Editing an antibody Fv against Xenopus laevis B9 domain-containing protein 1

The starting design was an antibody Fv with these variable domains: VH: QVQLVQSGAEVKKPGSSVKVSCKASGGSFRKYLTSWVRQAPGQGLEYLGWILLLIDETKYNEKFKGRVTITADKSTSTAYMELSSLRSEDTAVYYCARFLPPFLIDIDDEAYWGQGTMVTVSS VL: DVVMTQSPLSLPVTLGQPASISCRSSQSLDDSNGNSLLYWFQQRPGQSPRRLIYKASNRDSGVPDRFSGSGSGTDFTLKISRVEAEDVGVYYCMQLSMKSGTFGQGTKLEIK

Its target was the C2 B9-type domain of Xenopus laevis B9 domain-containing protein 1: FLLNVSGQIESAEFPEFDDLYCKYSFVYGHDWAPTSGIEEGISQITSKSQGGKQTLVWNFPVEITFKSTNPYGWPQIVISVYGPDVFGNDVVRGYGAVHLPFTPGRHTRTIPMFVPESS

Co-folded model of the target and the binder:
């Protein structure tokens, strides 16, 4: 069967950071193969909007098609978010993953982000 | 079927450095934490650090920070660990291992270990 | 730094009897997804380590069902329901997060 996914990485909330970009990639089981589309991408840098909102907006497109004979190992999208530290070097600010939707139709998912603690 | 094959045993003098390689055959390279672990003769396992190309991150055990460098080459599916300023207490078997990153949702969660590389530091 | 403490460090067991190994961490190993980031390994004499249990309670493929892991937070247990001769070796717990990795001291399992 085929799994065709078309959508976008819409936005993120990172209260303590600005000027962020994201990377995406897919992780999937052995019986899955991409047939068309893009397996990974890097977004533009974006900044928080005026007016005190803490939302960082990318609207970065994602389009990919997988084939499989086995639903086991269902694809997940891995998103990592980067921005400058106090020295101007890009460091990871968060990462997380979510399965691609299991059912046809329009879906919106919120991915909780994990951040390595360093103090 | 994933196999991790490490470079051969080495004998080194104090003050020099060693670089151990770990090549994966088969399977995805980018999604795993490639970890380095050592075991001195008759001792337990000691974690050195990891590299994860999926998010472009490397972490080191603070005990070895400044002496250990972990790198990887995507095109050859090979990870490297270099330990500098060698001392006699660095004599150990050095293992590479691959673990699934803990933040991934469990699919095909498997762990792989290399055969080990004996590094002997003596004058 | 996370400190991992195993007990006992030496565990002589009669064939066919149960064995239990305890592992305690200096801080909680639970993540925000509800997982406990605790792993169990077996090292047979002369061999590379082998993972038995991932995320506290999940058995790796090919690991006999006589091995089971349990626990959460800071206290974890590996159990072998019926010890066999092939189970001789050293058992390690390990915490592994995106911040650090740390092994316990090891528990040497021997047949009486």
């Amino acid at each position: 069967f085929l799994l065709n996914v078309s959508g976008q990485i819409e936005s993120a909330e990172f209260p303590e950071f600005d000027d962020l970009y994201c990377k995406y990639s897919f992780v999937y089981g052995h019986d899955w193969a991409p047939t068309s589309g893009i397996e990974e991408g890097i977004s533009q840098i974006t900044s928080k909007s005026q007016g005190g909102k803490q939302t960082l907006v990318w609207n970065f497109p994602v389009e990919i098609t997988f084939k499989s004979t086995n639903p086991y190992g269902w694809p997940q999208i891995v998103i990592s978010v980067y921005g400058p530290d106090v020295f101007g070097n890009d460091v990871v600010r968060g990462y997380g993953a979510v399965h691609l939707p299991f059912t046809p139709g329009r879906h919106t998912r919120t991915i909780p982000m994990f951040v390595p603690e360093s103090s | 079927q994933v196999q991790l094959v490490q470079s051969g045993a080495e004998v080194k003098k104090p003050g020099s450095s060693v670089k151990v390689s770990c090549k994966a055959s088969g399977g995805s390279f980018r999604k795993y934490l490639t970890s380095w672990v050592r075991q001195a003769p008759g001792q337990g396992l000691e974690y050195l650090g990891w590299i994860l190309l999926l998010i472009d991150e490397t972490k080191y055990n603070e005990k070895f920070k400044g002496r250990v460098t972990i790198t990887a080459d995507k095109s050859t599916s090979t990870a490297y660990m270099e330990l500098s300023s060698l001392r006699s207490e660095d004599t150990a078997v050095y293992y590479c291992a691959r673990f699934l990153p803990p933040f991934l949702i469990d699919i095909d969660d498997e762990a792989y270990w290399g055969q080990g590389t004996m590094v002997t530091v003596s004058s | 730094d996370v400190v991992m403490t195993q007990s006992p460090l030496s565990l002589p067991v009669t064939l066919g009897q149960p064995a239990s190994i305890s592992c305690r961490s200096s801080q909680s190993l639970d993540d925000s997804n509800g997982n406990s980031l605790l792993y169990w390994f077996q090292q047979r004499p002369g061999q590379s380590p082998r993972r038995l249990i991932y995320k506290a309670s999940n058995r790796d493929s090919g690991v006999p069902d006589r091995f089971s892991g349990s626990g959460s937070g800071t206290d974890f247990t590996l159990k072998i329901s019926r010890v066999e001769a092939e189970d001789v070796g050293v058992y390690y717990c390990m915490q592994l997060s995106m911040k650090s990795g740390t092994f316990g001291q090891g528990t040497k399992l021997e047949i009486k």

All structures and binding outcomes here were computed, and none was measured. Binder residues carry H: or L: for the heavy or light chain, target residues have no prefix, and numbering is sequential along each chain.

The Fv sat against the target's strands, mainly through its heavy chain. In CDR-H2, H:Leu54 lay on Val27 and Val78, H:Ile55 on Ser80 and Tyr95, and H:Glu57 on Val92, while H:Asp56 formed a salt bridge with Lys23. In CDR-H3, H:Phe103 covered Val78, Tyr95, Gly96 and Phe114, and the backbone of H:Ile105 hydrogen-bonded to Gln76. H:Lys31, H:Leu104 and H:Ile107 gathered around Val27. From the light chain, L:Met98 touched Tyr95 and L:Lys99 touched Glu117. Each mutant was built on the running best, initially this design, and compared with it.

Mutant 1. For H:L104I, the model predicted impaired binding. This CDR-H3 residue still lay on Val27, but H:Phe103 lost Val78 and H:Ile105 lost His99. Isoleucine branches closer to the backbone than leucine, which may have unsettled its neighbours in this design. The edit was dropped.

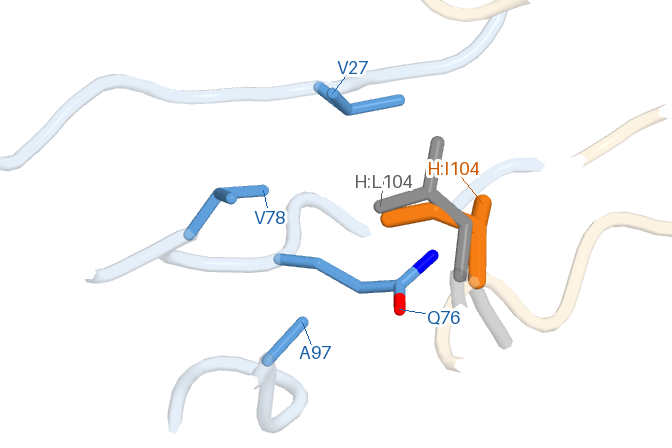
H:L104I near Val27, Gln76, Val78 and Ala97, with the old side chain gray, the new one orange and target residues blue. These views use one predicted model apiece and draw its polar contacts as dashes; a bond that most other predictions lack is treated as absent in the text.

Mutant 2. With L:R59L in place, predicted binding fell. Neither side chain at this CDR-L2 position kept a contact with the target, so the effect was presumably indirect. The pose shifted, taking H:Ile55 off Tyr95 and H:Phe103 off Gly96 and Phe114. The arginine stayed.

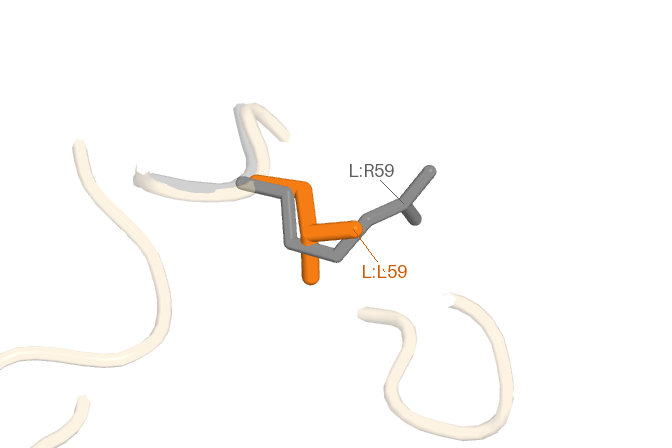
L:R59L, with the old binder laid onto the new pose and no target residue close enough to draw.

Mutant 3. Carrying H:S28R + H:L104I, the binder was expected to attach less firmly. In CDR-H1, where serine had made no lasting contact, H:Arg28 hydrogen-bonded to the backbone of Tyr28 and Gly29 and leaned on Tyr28 and His30. H:Ile104, however, only grazed Val27 and its surroundings, and that looser packing may have outweighed the new bonds. Neither edit was kept.

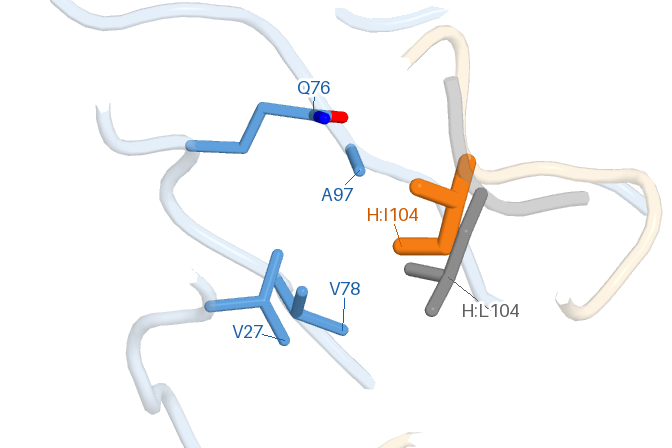
H:L104I near Val27, Gln76, Val78 and Ala97.

Mutant 4. Predicted binding after H:F99Q + H:I105D + L:A56V was about unchanged. H:Asp105 kept the backbone bond to Gln76 and exchanged isoleucine's packing on Val98 for a hydrogen bond to His99, plausibly an even trade. The other sites, in CDR-H3 and CDR-L2, stayed out of contact. The starting design remained the running best.

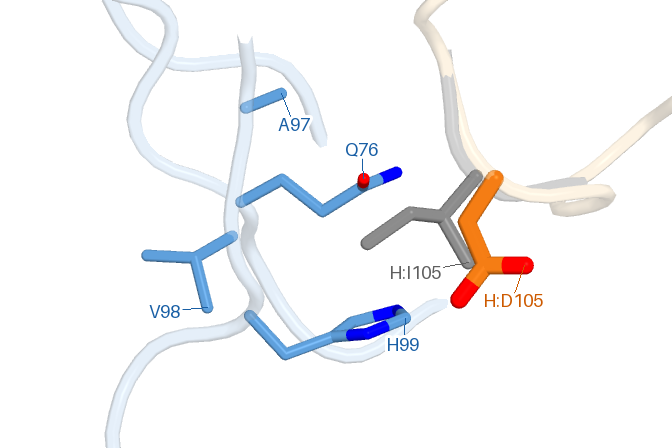
H:I105D near Gln76, Ala97, Val98 and His99.

Mutant 5. In the model, H:S28R + H:E57L made the binder far stickier toward the target. H:Arg28 lay against Tyr28 and bonded to its backbone. Where glutamate had rested on Val92, H:Leu57 met Tyr95 and Pro116, whose rings probably suited a nonpolar partner better than a charge. The gain belonged to the pair, and both edits entered the running best.

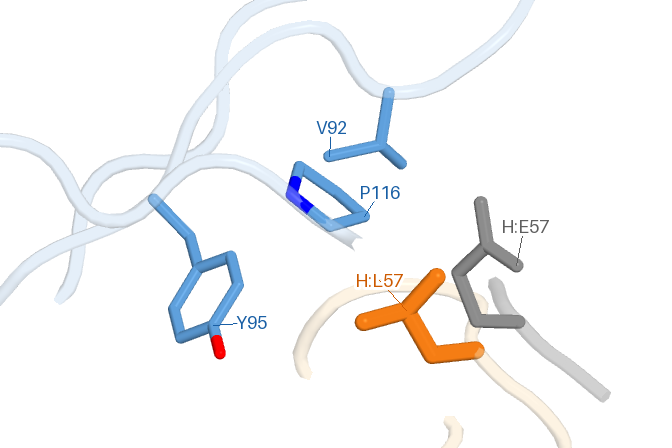
H:E57L near Val92, Tyr95 and Pro116.

Mutant 6. The model estimated that H:L104I, on this new background, left binding about the same. Contact with Val27 persisted. H:Lys31 gained a bond to the Phe26 backbone while H:Asp108 lost a bond and packing with His30, changes that may have cancelled. The edit was not adopted.

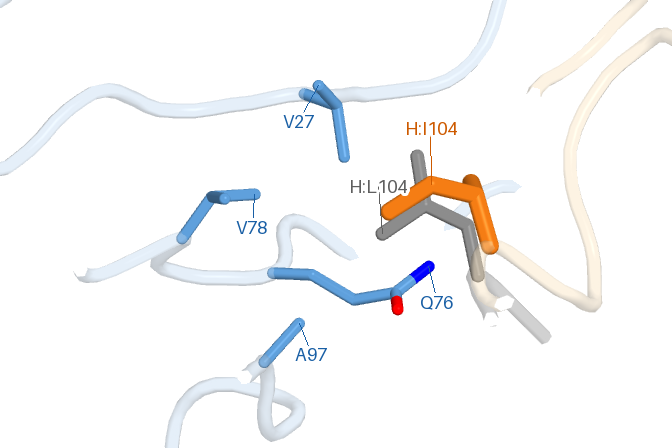
H:L104I beside Val27, Gln76, Val78 and Ala97.

Mutant 7. For H:D108I, the model predicted essentially unaltered binding. This CDR-H3 aspartate had touched Gly29, His30 and Tyr72 and hydrogen-bonded to His30, whereas isoleucine kept only Tyr72. Those bonds apparently added little, as often happens where water competes for polar groups. The running best stood.

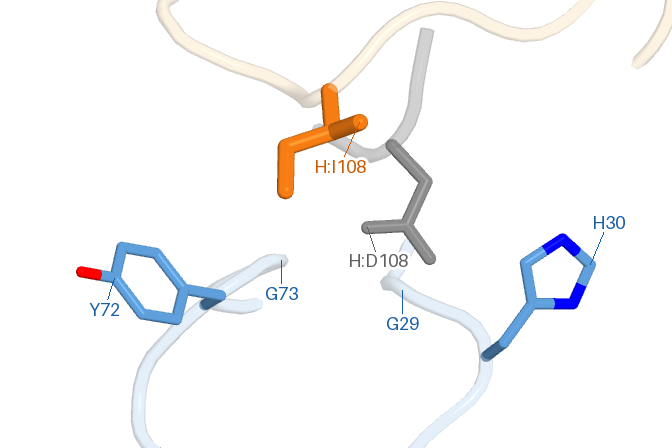
H:D108I near Gly29, His30, Tyr72 and Gly73.

Mutant 8. With H:D56V in place, computed binding fell. Aspartate had paired with the positive Lys23 and hydrogen-bonded to Tyr82. Valine could do neither and merely brushed Tyr82 and Val92, which probably explained the decline. The aspartate was retained.

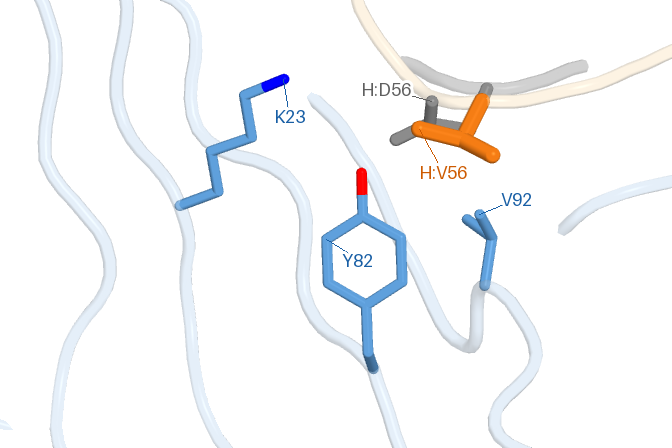
H:D56V near Lys23, Tyr82 and Val92.

Mutant 9. Carrying H:L104I + H:A111D + L:K99R, the binder was predicted to attach slightly more firmly. H:Ile104 still lay on Val27, L:Arg99 in CDR-L3 preserved lysine's salt bridge to Glu117, and H:Asp111 in CDR-H3 stayed clear of the target, as alanine had. The contacts singled out no cause for the small gain. All three edits were carried forward.

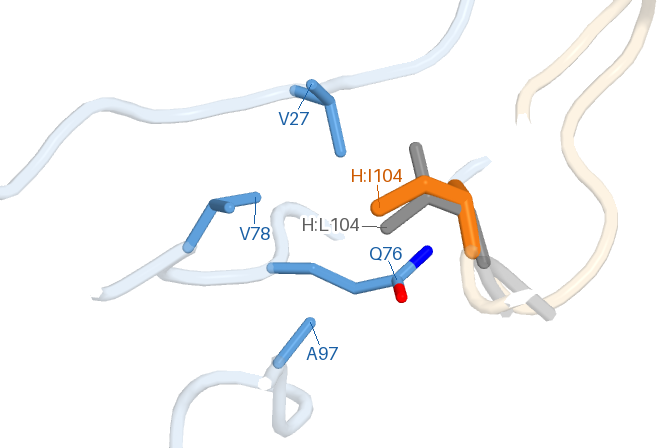
H:L104I with Val27, Gln76, Val78 and Ala97.

Mutant 10. Modelled binding after H:K31I was about unchanged. In CDR-H1, isoleucine kept the packing on Val27 but gave up lysine's salt bridge to Glu39 and its bond to the Phe26 backbone. H:Arg28 bonded to that backbone instead, perhaps compensating. The edit was left behind.

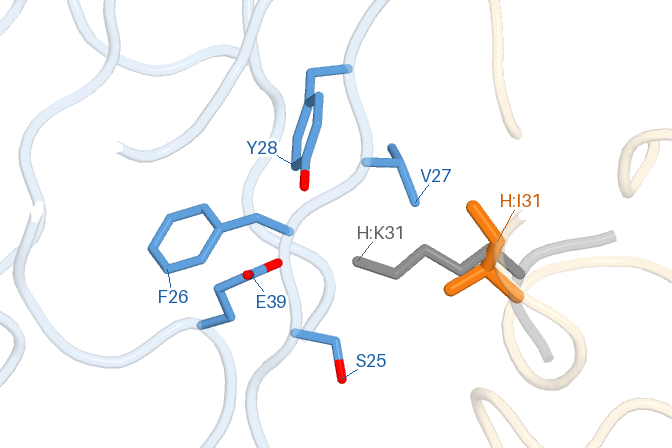
H:K31I near Ser25, Phe26, Val27, Tyr28 and Glu39.

Mutant 11. In the model, H:D56W + H:I107L left the binder about as sticky as before. Tryptophan lost aspartate's salt bridge and hydrogen bond but spread across Lys23, Ile42 and Tyr82. In CDR-H3, H:Leu107 kept Tyr28 and added Gly73. Broader packing at either site may have repaid the polar losses. Neither edit was kept.

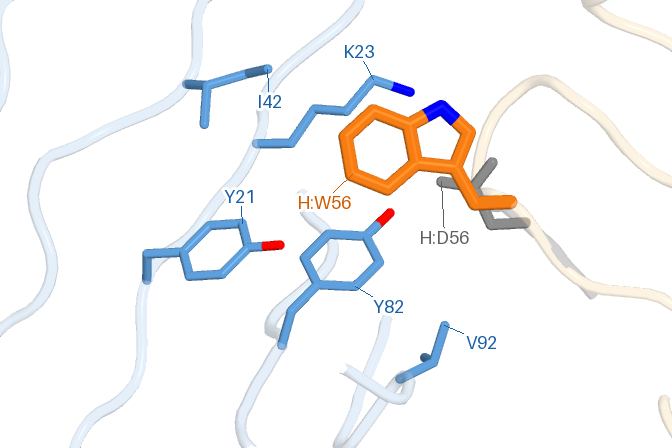
H:D56W near Tyr21, Lys23, Ile42, Tyr82 and Val92.

Mutant 12. The model estimated that H:D56G diminished binding. Lacking a side chain, glycine lost the Lys23 salt bridge and the Tyr82 hydrogen bond, and scarcely reached Tyr82 or Val92. Like valine, it seemed to offer too little packing in return, and it was discarded.

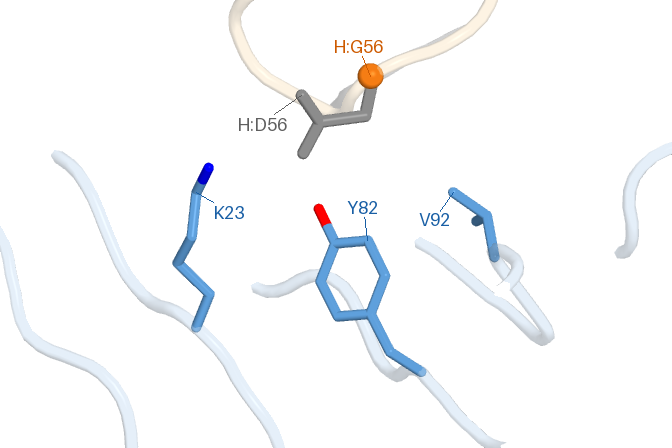
H:D56G near Lys23, Tyr82 and Val92.

Mutant 13. For H:L54F + H:K59Q, the model predicted greatly impaired binding. Both CDR-H2 positions kept their partners, Val78 and the Glu117 backbone respectively. Elsewhere, H:Arg28 stopped packing against Tyr28, H:Lys31 left Val27, and H:Asp56 lost its bond to Tyr82. The bulkier ring or the missing charge may have disturbed the fit, but the two could not be separated. Both were dropped.

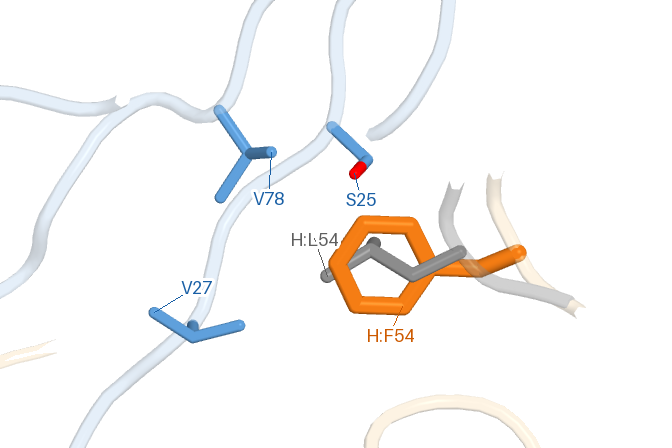
H:L54F near Ser25, Val27 and Val78.

Mutant 14. With L:S32W in place, predicted binding stayed roughly level. The CDR-L1 serine had only skimmed Phe114, while tryptophan rested on both Pro112 and Phe114. Meanwhile H:Asp108 lost contacts with His30 and Tyr72, possibly offsetting the added surface. The serine stayed.

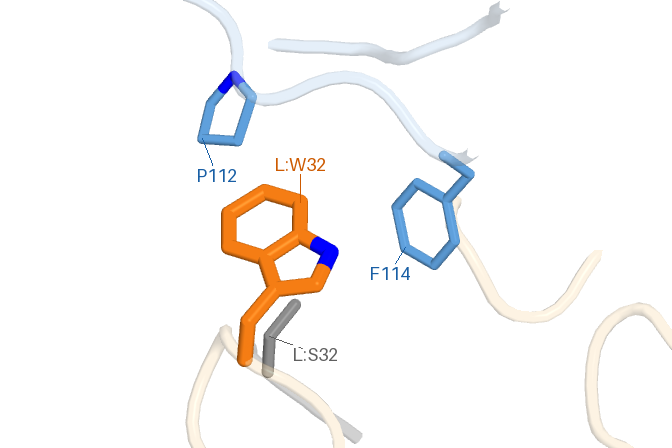
L:S32W near Pro112 and Phe114.

Mutant 15. Carrying H:R28H + H:I105H + H:D108S, the binder was expected to attach about as firmly. H:His28 still lay against Tyr28, without arginine's hydrogen bond. H:His105 kept Gln76 and His99 and added a bond to the Ala97 backbone. H:Ser108 let go of His30 and Tyr72 but also removed a negative charge near Asp31. Gains and losses seemed to balance, and the running best stood.

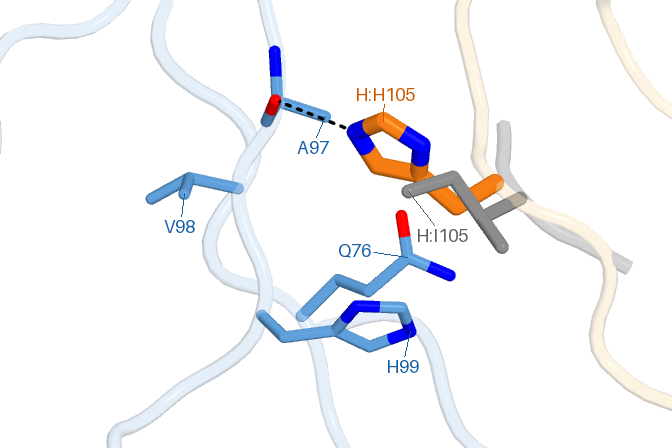
H:I105H near Gln76, Ala97, Val98 and His99.

Mutant 16. Computed binding after H:R28S + H:L57E was sharply reduced. These edits undid mutant 5: serine lost Tyr28, and glutamate sat on Val92 where leucine had reached Pro116. The reversal supported the value of H:Arg28 and H:Leu57 together, and both were retained.

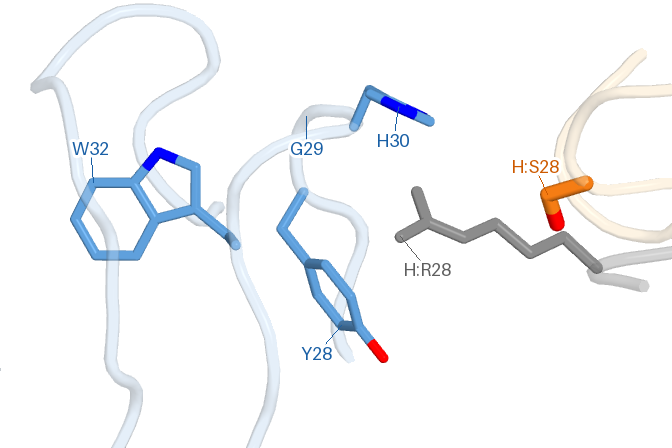
H:R28S near Tyr28, Gly29, His30 and Trp32.

Mutant 17. In the model, H:I55W + L:Y54D + L:R99H made the binder far less sticky. Beforehand, H:Ile55 had fitted against Ser80 and Tyr95, framework L:Tyr54 had grazed Tyr72, and L:Arg99 had paired with Glu117. The mutant could not be placed reliably on the target, so crowding by tryptophan or a lost salt bridge remained guesses. No edit was kept.

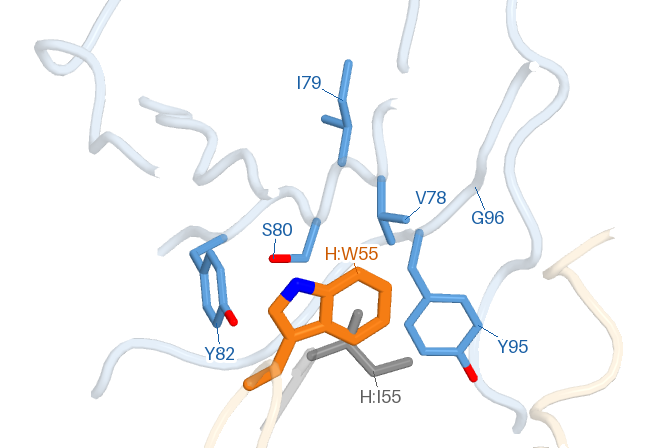
H:I55W with Val78, Ser80, Tyr82 and Tyr95.

Mutant 18. The model estimated that H:R28V + H:D56I diminished binding. Valine lost arginine's hold on Tyr28, and isoleucine touched Tyr82 without aspartate's polar bonds to it or to Lys23. Either loss could have contributed, and both edits were discarded.

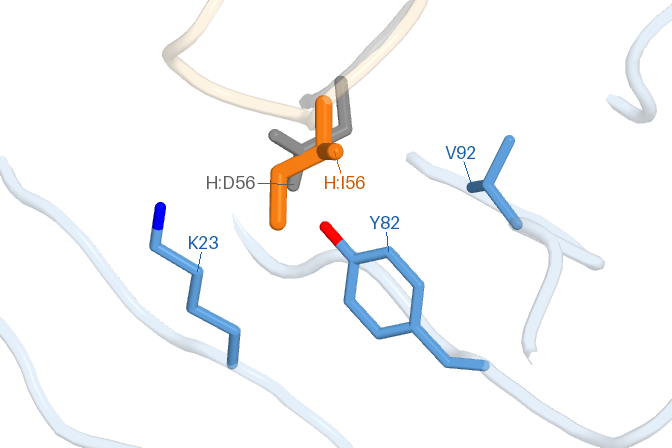
H:D56I near Lys23, Tyr82 and Val92.

Mutant 19. For H:R30S, the model predicted improved binding. This CDR-H1 arginine had formed a salt bridge with Glu40, and serine made no lasting contact. Yet hydrogen bonds appeared from H:Arg28 to the Trp32 backbone, from H:Lys31 to Ser25, and between the H:Leu54 backbone and Lys23. H:Arg30 had approached the like-charged Lys23 in several mutants, so removing it may have let the loops settle. The edit was kept.

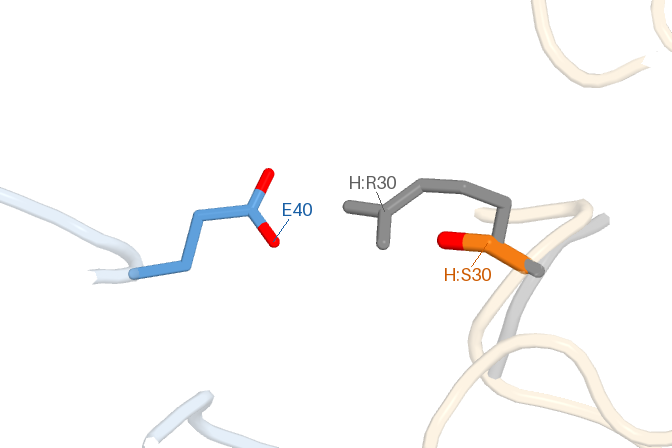
H:R30S near Glu40.

Mutant 19 was the best design overall, carrying H:S28R + H:R30S + H:E57L + H:L104I + H:A111D + L:K99R. Its predicted binding was far better than the starting design's, and its interface was modelled with confidence.

Its sequence was: VH: QVQLVQSGAEVKKPGSSVKVSCKASGGRFSKYLTSWVRQAPGQGLEYLGWILLLIDLTKYNEKFKGRVTITADKSTSTAYMELSSLRSEDTAVYYCARFLPPFIIDIDDEDYWGQGTMVTVSS VL: DVVMTQSPLSLPVTLGQPASISCRSSQSLDDSNGNSLLYWFQQRPGQSPRRLIYKASNRDSGVPDRFSGSGSGTDFTLKISRVEAEDVGVYYCMQLSMRSGTFGQGTKLEIK

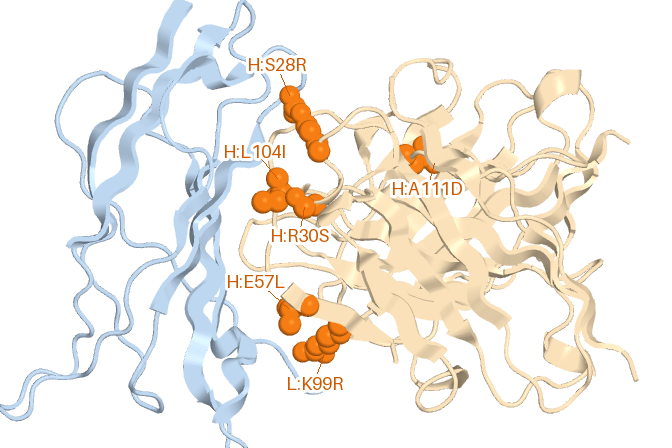
The whole final complex, with the target pale blue, the binder pale orange and side chains that differ from the start as orange spheres.

Taken together, the predictions favored a nonpolar centre over the target's Val27, Val78 and Tyr95, supplied by H:Leu54, H:Ile55, H:Phe103, H:Ile104, H:Ile107 and L:Met98. The largest gain came from combining leucine at H:57, which finally touched Val92, Tyr95 and Pro116, with arginine at H:28, long enough to bond to the backbone around Tyr28.

Around that centre, they favored complementary charges: H:Asp56 at Lys23, lysine or arginine at L:99 facing Glu117, and framework H:Lys74 at Glu40. At H:30, however, a small serine beat a salt-bridging arginine. H:105 held Gln76 through its backbone and accepted varied side chains in combined mutants, while H:31 and H:108 also tolerated change.

The predictions argued against glycine or a small aliphatic residue at H:56, where only tryptophan, alongside another edit, matched aspartate. They also disfavored the combinations that put large aromatics at H:54 or H:55, and leucine at L:59, which shifted the pose without itself contacting the target.